# Side-chain requirements of a minibinder for a Persephonella phage-related protein

The target is a phage-related protein from Persephonella, possibly a single domain of it.

Target sequence: MAEILVLTDDKVYRLYILDSVVKDIDKLKDKRSIKSIKIGIGRLAERIPNKPEQWESIKGCENLFELKIKPYRLACYVKGMDILILHIWRVQKNMSKQKRVDIEKACRIAKEVKDEFEKLVRGI

Starting 66-residue minibinder: QDELKRALRSIAKILFQVMLKSDDGDSFERAISLASKAIERYRKDKDVDPDELEEVARRLEEILEQ

Co-folded model of the target and the binder:
Amino acid sequence: MAEILVLTDDKVYRLYILDSVVKDIDKLKDKRSIKSIKIGIGRLAERIPNKPEQWESIKGCENLFELKIKPYRLACYVKGMDILILHIWRVQKNMSKQKRVDIEKACRIAKEVKDEFEKLVRGI
Amino acid sequence: QDELKRALRSIAKILFQVMLKSDDGDSFERAISLASKAIERYRKDKDVDPDELEEVARRLEEILEQ
């Protein structure tokens, strides 16, 4: 079972991350990619992007959004000011089946962790 | 076990501080690698000594202070 880690509780948004996502970022082994993800997560703590090329709801999954850090996507579960980063994947052009698979995985993960996350949020 | 989860939470908070304050990707890359290894250690052995994870937190603080 993935663990929910608190990244920050003293910014505009409280950010959380699954330990599995930390491992997935490490596996990228690409300095530029890791730096882009770093910048994107840091900005999210201050403000949710308001442009669809940066932030978009995931259809069929309540409270789930894509944070777009080209070529990566991070699935983010949002409850008020609390945001859980629960899945990361790389988007490749002409790979719509892969995108659907990763969206379905993000939805499944969200369902698995929703109760634990909401309990954690209430205990803060 | 509560000590282990507390250490992991400390690691995550320090990792985020490195993320905010580092000027380049090298410091964050080192930090994410340390955090990832600590997470893997925790998942593999729930009886791991909490001091091992706390040492990772100290290593992350050293990166933060560079």

The target site combines strand residues, including Leu5 to Thr8, with a helical surface spanning Asp19 to Ala45. Hydrophobic side chains such as Leu7, Val22 and Ile34 lie among charged ones such as Asp19, Lys23 and Asp26. The binder engages them with two helices and their connecting loop. All structures and binding effects here come from computation and await experimental testing. Each mutant is made from, and compared with, the best design so far.

## 1. R43V

R43V is predicted to diminish binding sharply. Arg43, in the binder's second helix, forms a salt bridge with target Asp19, despite lying near the like charge of target Lys23. Valine cannot supply that pairing and favors helices less, which may explain why no reliable complex emerges.

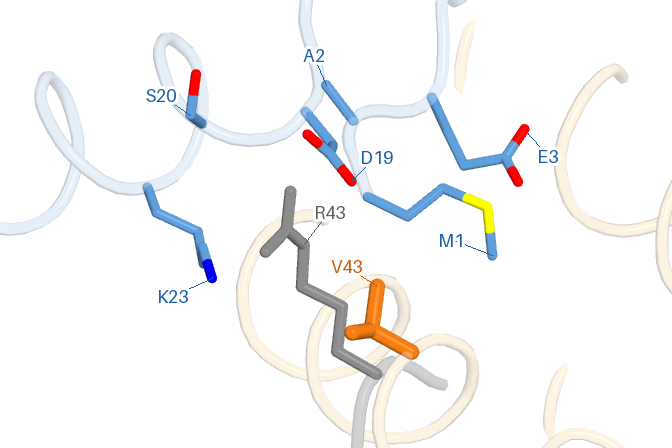
R43V near target Asp19 and Lys23, with the old side chain gray, the new one orange and target residues blue. Dashes in these pictures mark polar contacts in a single prediction; the text goes by what most predictions agree on, which may be fewer bonds.

## 2. K5R/R43G

Predicted binding is essentially unchanged by K5R/R43G, which is not retained. Gly43 loses the bridge to target Asp19, and binder Tyr42 loses its hydrogen bond to target Glu3. In the first helix, however, Arg5 forms a salt bridge with Glu3, which Lys5 only grazed. The new charge pair may offset these losses.

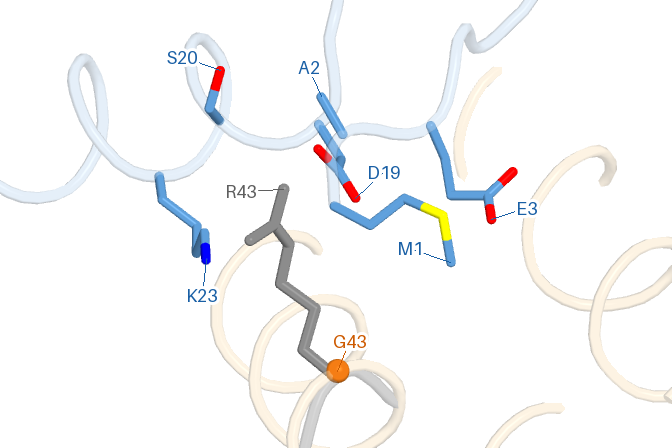
R43G beside target Glu3, Asp19 and Lys23.

## 3. I32T/Y42D

I32T/Y42D is a much poorer predicted binder, with no dependable placement on the target. In the second helix, Ile32 packs against target Val22, Ile25 and Asp26, while Tyr42 contacts and hydrogen-bonds to target Glu3. Threonine offers less hydrophobic surface, and aspartate could repel Glu3. Either replacement might be responsible.

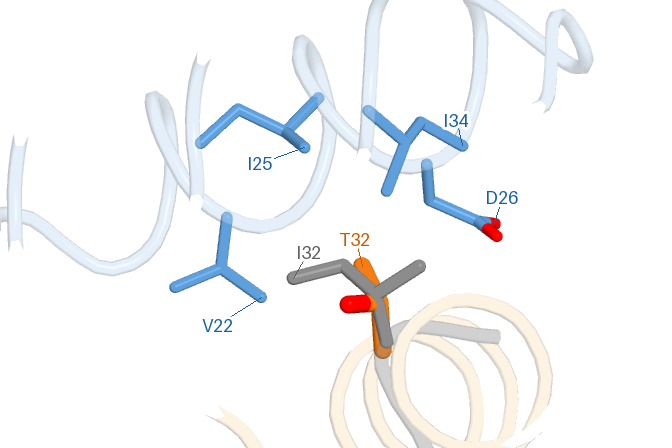
I32T with target Val22, Ile25, Asp26 and Ile34.

## 4. A12R/F16A

A12R/F16A is expected to reduce affinity greatly. Both positions face the target's strands from the first helix: Ala12 rests on Leu5, and Phe16 on Leu7, Thr8, Lys11 and Leu15. The mutant has no convincing bound arrangement, plausibly because it puts a bulky charge against leucine while also removing a well-packed ring.

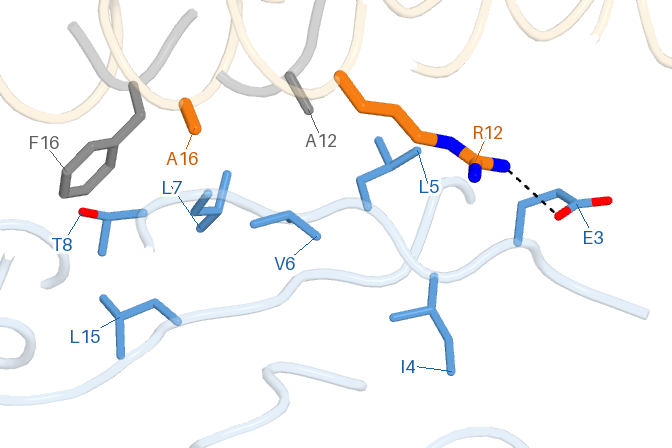
A12R/F16A facing target Leu5, Leu7, Thr8 and Leu15.

## 5. L15V/R43K

Predicted binding is reduced by L15V/R43K. Lys43 keeps the bridge to target Asp19 and adds a hydrogen bond to the target's Met1 backbone. In the first helix, Val15 loses leucine's marginal contact with target Val22, as binder Ile32 also leaves that residue. Although binder Lys13 and Glu40 gain packing, preserving the charge at 43 does not suffice in this pair.

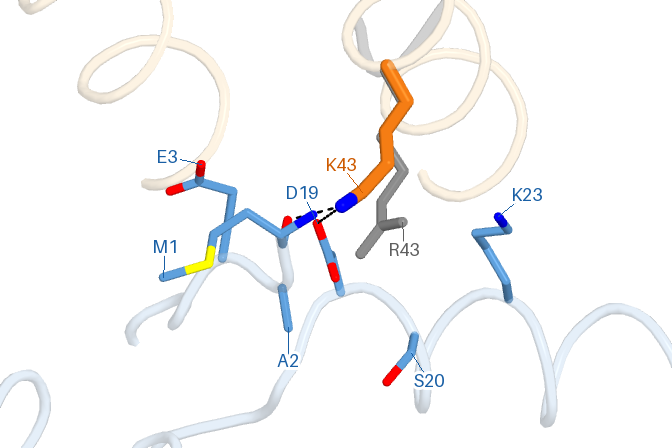
R43K near target Met1, Asp19 and Lys23.

## 6. F28V/R43L

F28V/R43L is predicted to be severely damaging and yields no trustworthy complex. Phe28, early in the second helix, lies against target Ile34 and Lys38, a surface valine would cover less fully. Leucine at 43 cannot pair with target Asp19. The two costs cannot be separated.

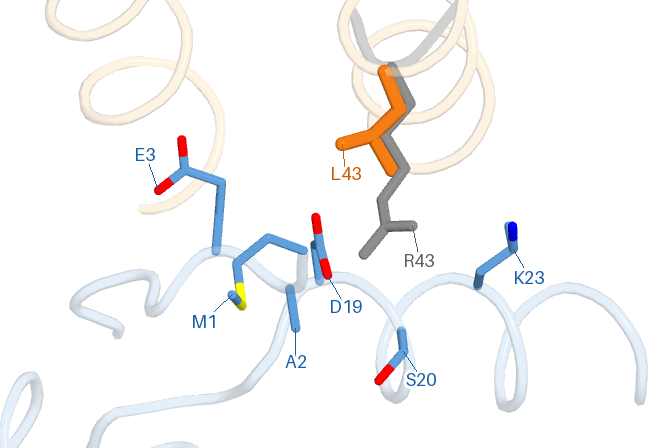
R43L beside target Asp19 and Lys23.

## 7. I32L

I32L is predicted to boost binding and becomes the best design so far. Leu32 keeps contact with target Ile25 and Asp26 but exchanges Val22 for Ile34, while binder Lys13 gains packing on target Val6. Leucine branches farther from the backbone than isoleucine, which probably suits both this hydrophobic patch and the binder's helix.

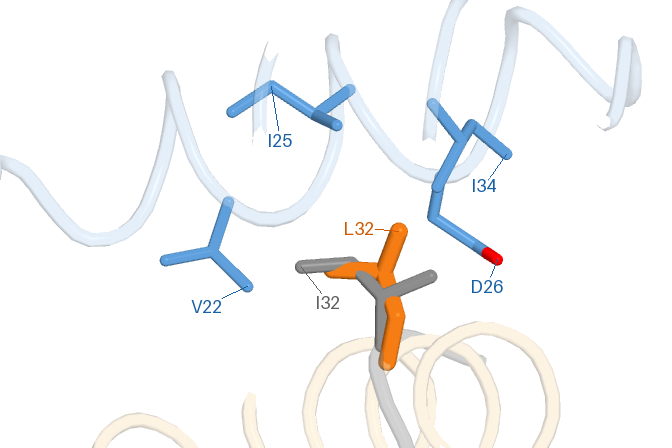
I32L among target Val22, Ile25, Asp26 and Ile34.

## 8. L32K

L32K is a far poorer predicted binder. The leucine's packing on target Ile25, Asp26 and Ile34 gives way to an uncertain binding mode. Lysine might in principle pair with Asp26, but burying its charge between two isoleucines probably costs more.

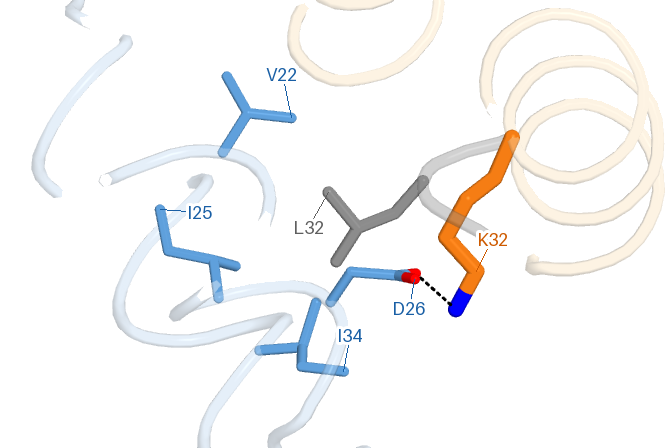
L32K with target Ile25, Asp26 and Ile34.

## 9. E29K/L32V

E29K/L32V is expected to lower affinity substantially. In the second helix, Glu29 lay against target Lys31 and Ile34, whereas Lys29 merely brushes target Asp26. Val32 reaches only target Val22, and binder Ile39 trades target Lys23 for Leu5, suggesting a shifted binder. Repulsion from Lys31 and the shorter side chain at 32 could both contribute.

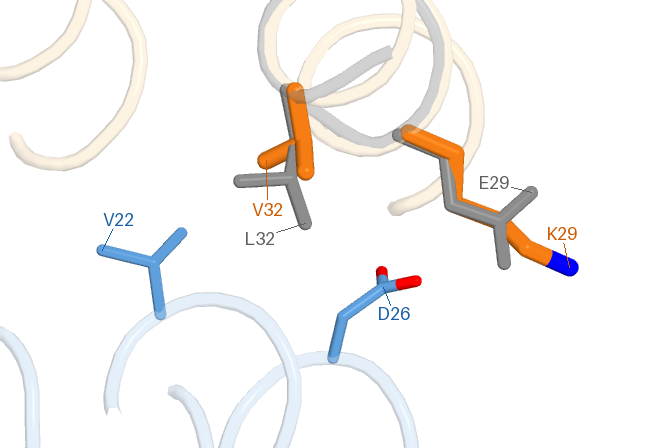
E29K/L32V near target Val22 and Asp26, with the old binder superimposed on the new pose.

## 10. R43Y

R43Y is predicted to diminish binding. Tyr43 packs on target Asp19 and hydrogen-bonds to it and to the target backbone at Met1 and Glu3. These neutral interactions apparently fail to make up for arginine's salt bridge.

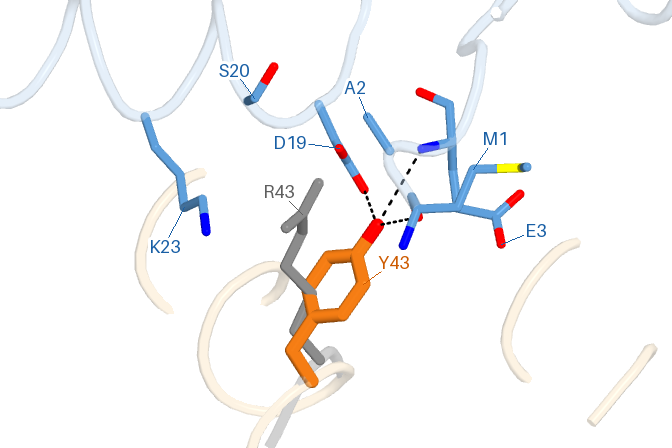
R43Y beside target Met1, Glu3 and Asp19.

## 11. S36D/I39N

Predicted binding is greatly reduced by S36D/I39N, and the binder's placement becomes unreliable. Along the second helix, Ser36 touches target Lys23 and hydrogen-bonds to target Asp26, while Ile39 packs on target Asp19, Val22 and Lys23. Aspartate would confront Asp26 with a like charge, and asparagine would make a hydrophobic contact polar. Either could account for the loss.

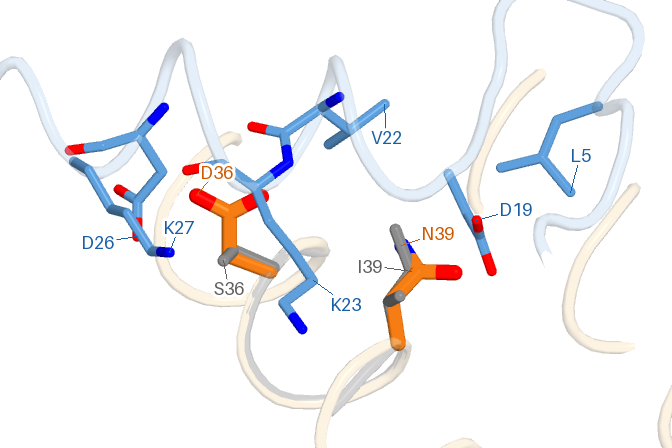
S36D/I39N superimposed on the earlier design's pose, near target Asp19, Val22, Lys23 and Asp26.

## 12. F16R

F16R is predicted to be highly damaging, leaving no well-defined complex. Arginine is large, but its flexible, charged side chain seems a poor substitute for a ring lying against target Leu7 and Leu15, with the positive target Lys11 alongside.

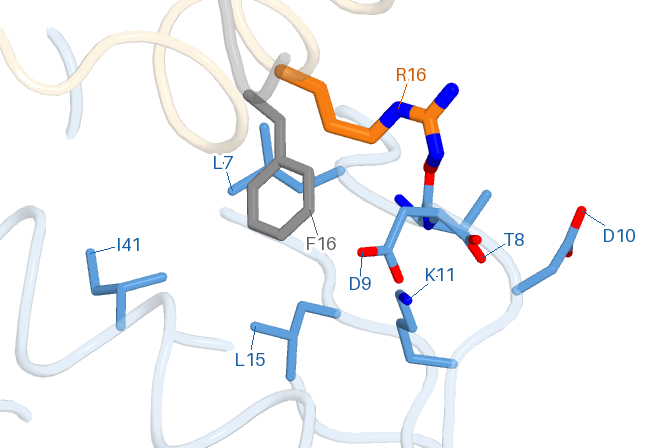
F16R with target Leu7, Thr8, Lys11 and Leu15.

## 13. F16R/M19Q

F16R/M19Q is also a much poorer predicted binder, without a credible bound arrangement. Met19, in the first helix, packs on target Lys38 and Ile41 and makes a backbone hydrogen bond to Lys38. Glutamine would make that packing more polar, but F16R alone already causes a large predicted loss, so the effect of M19Q is unresolved.

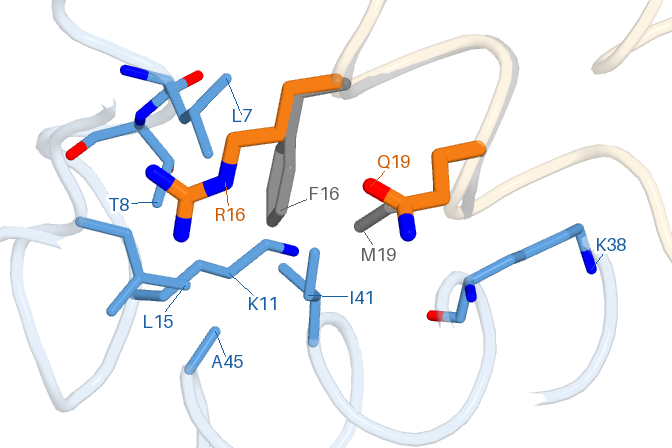
F16R/M19Q overlaid on the earlier design's pose, near target Leu7, Leu15, Lys38 and Ile41.

## 14. A12Y

A12Y is expected to reduce affinity drastically, and no reliable complex is obtained. Ala12 meets target Leu5 with only a methyl group. Together with the earlier Arg12 mutant, this suggests too little room for a large side chain.

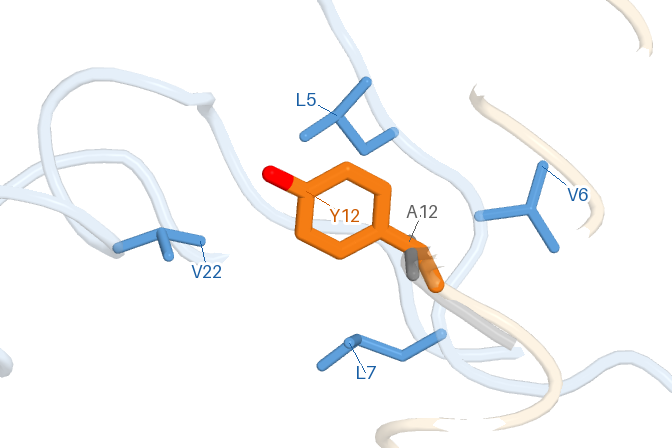
A12Y facing target Leu5, Val6 and Leu7.

## 15. F16V/K46Q

Predicted binding falls steeply with F16V/K46Q, whose position on the target is uncertain. Lys46 sits in a binder loop without persistent target contact, so Val16 is the likelier cause, though it is not isolated. Valine is hydrophobic but probably too short to span target Leu7, Thr8, Lys11 and Leu15.

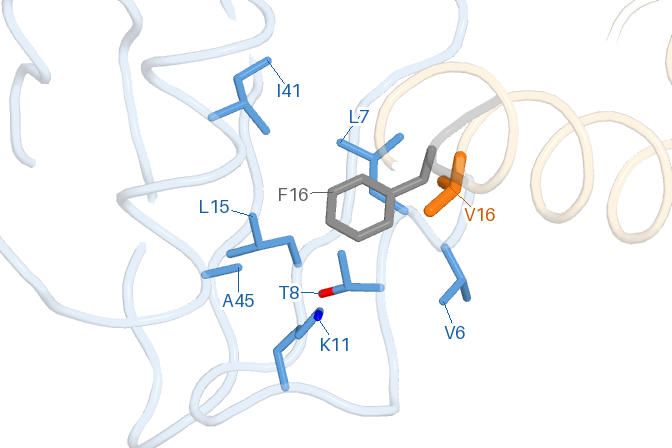
F16V with target Leu7, Thr8, Lys11 and Leu15.

## 16. R43G

R43G is a poorer predicted binder. Glycine gives up the bridge to target Asp19 and makes no lasting contact instead. This supports compensation by Arg5 in mutant 2, although that mutant lacked Leu32. The contacts do not explain why glycine costs less here than valine did in the starting design.

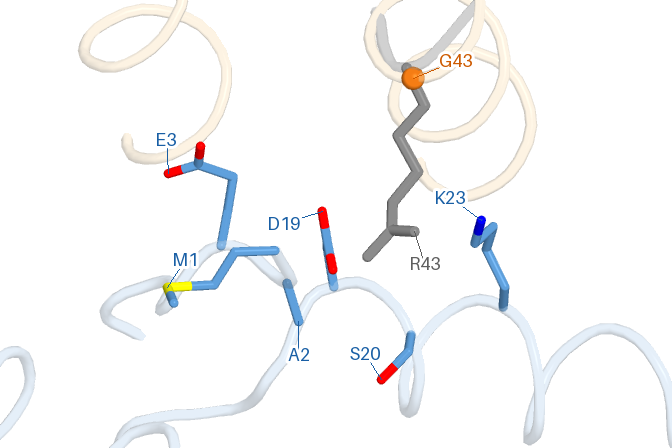
R43G near target Asp19 and Lys23.

## 17. L15F

L15F is predicted to diminish binding greatly. Binder Leu15 only skims target Val22, and Phe15 makes no persistent target contact. Binder Leu8 and Leu20 gain packing on target Leu5 and Gly42, respectively, while binder Lys13 loses target Val6 and Glu29 loses target Ile34. The ring may disturb how the helices sit, but these changes do not readily explain so large a loss.

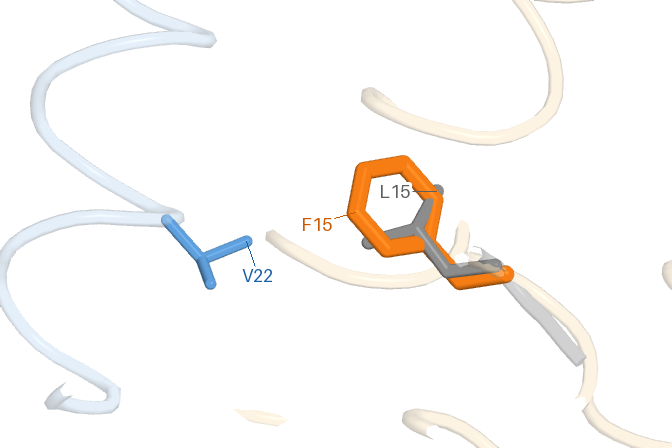
L15F beside target Val22.

## 18. K13M/L20V

Predicted binding is improved by K13M/L20V, and both first-helix replacements are kept. Met13 retains packing on target Val6 but gives up the salt bridge to target Asp9. Val20 only grazes target Gly42, and binder Phe16 gains contact with target Ala45. Methionine may suit Val6 better, or the smaller valine may let the helix settle closer; neither replacement is tested alone.

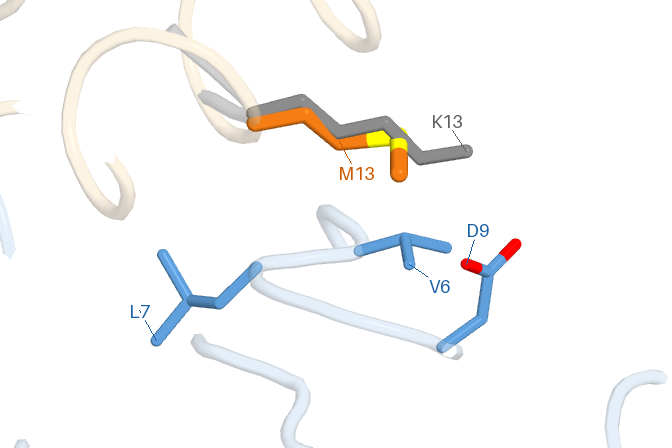
K13M near target Val6, Leu7 and Asp9.

## What the target favors

The best design overall carries K13M/L20V/I32L and is a far better predicted binder than the starting design, with a confidently modelled interface.

Final sequence: QDELKRALRSIAMILFQVMVKSDDGDSFERALSLASKAIERYRKDKDVDPDELEEVARRLEEILEQ

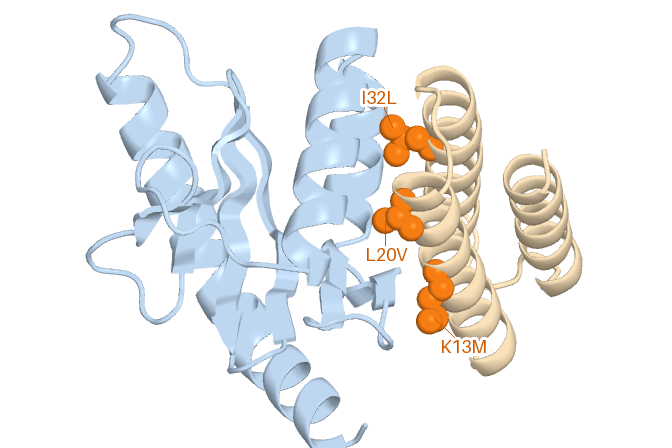
The final complex, with the target pale blue, the binder pale orange and side chains that differ from the start as orange spheres.

The predictions favor closely fitted hydrophobic side chains. Against the target's strands, the binder needs a small residue at 12 and is best served by phenylalanine at 16. Against the target's helical surface, leucine at 32 is the best residue tried, covering Ile25 and Ile34. Binder Met19, Phe28 and Ile39 extend this packing, although they are only replaced in pairs. Met13 and Val20 are favored as a combination.

Complementary polar groups surround these contacts. Arginine is preferred at binder position 43, opposite target Asp19, and binder Ser36 hydrogen-bonds to target Asp26. In the final model, binder Lys5, Arg9, Asp26 and Glu40 pair with target Glu3, Asp9, Lys31 and Lys23, respectively.

The predictions argue against bulk at binder positions 12 and 15, charged or smaller side chains at 16 and 32, and uncompensated loss of the positive charge at 43. More tentatively, they disfavor aspartate at 36 or 42, where it would face the target's own acidic residues.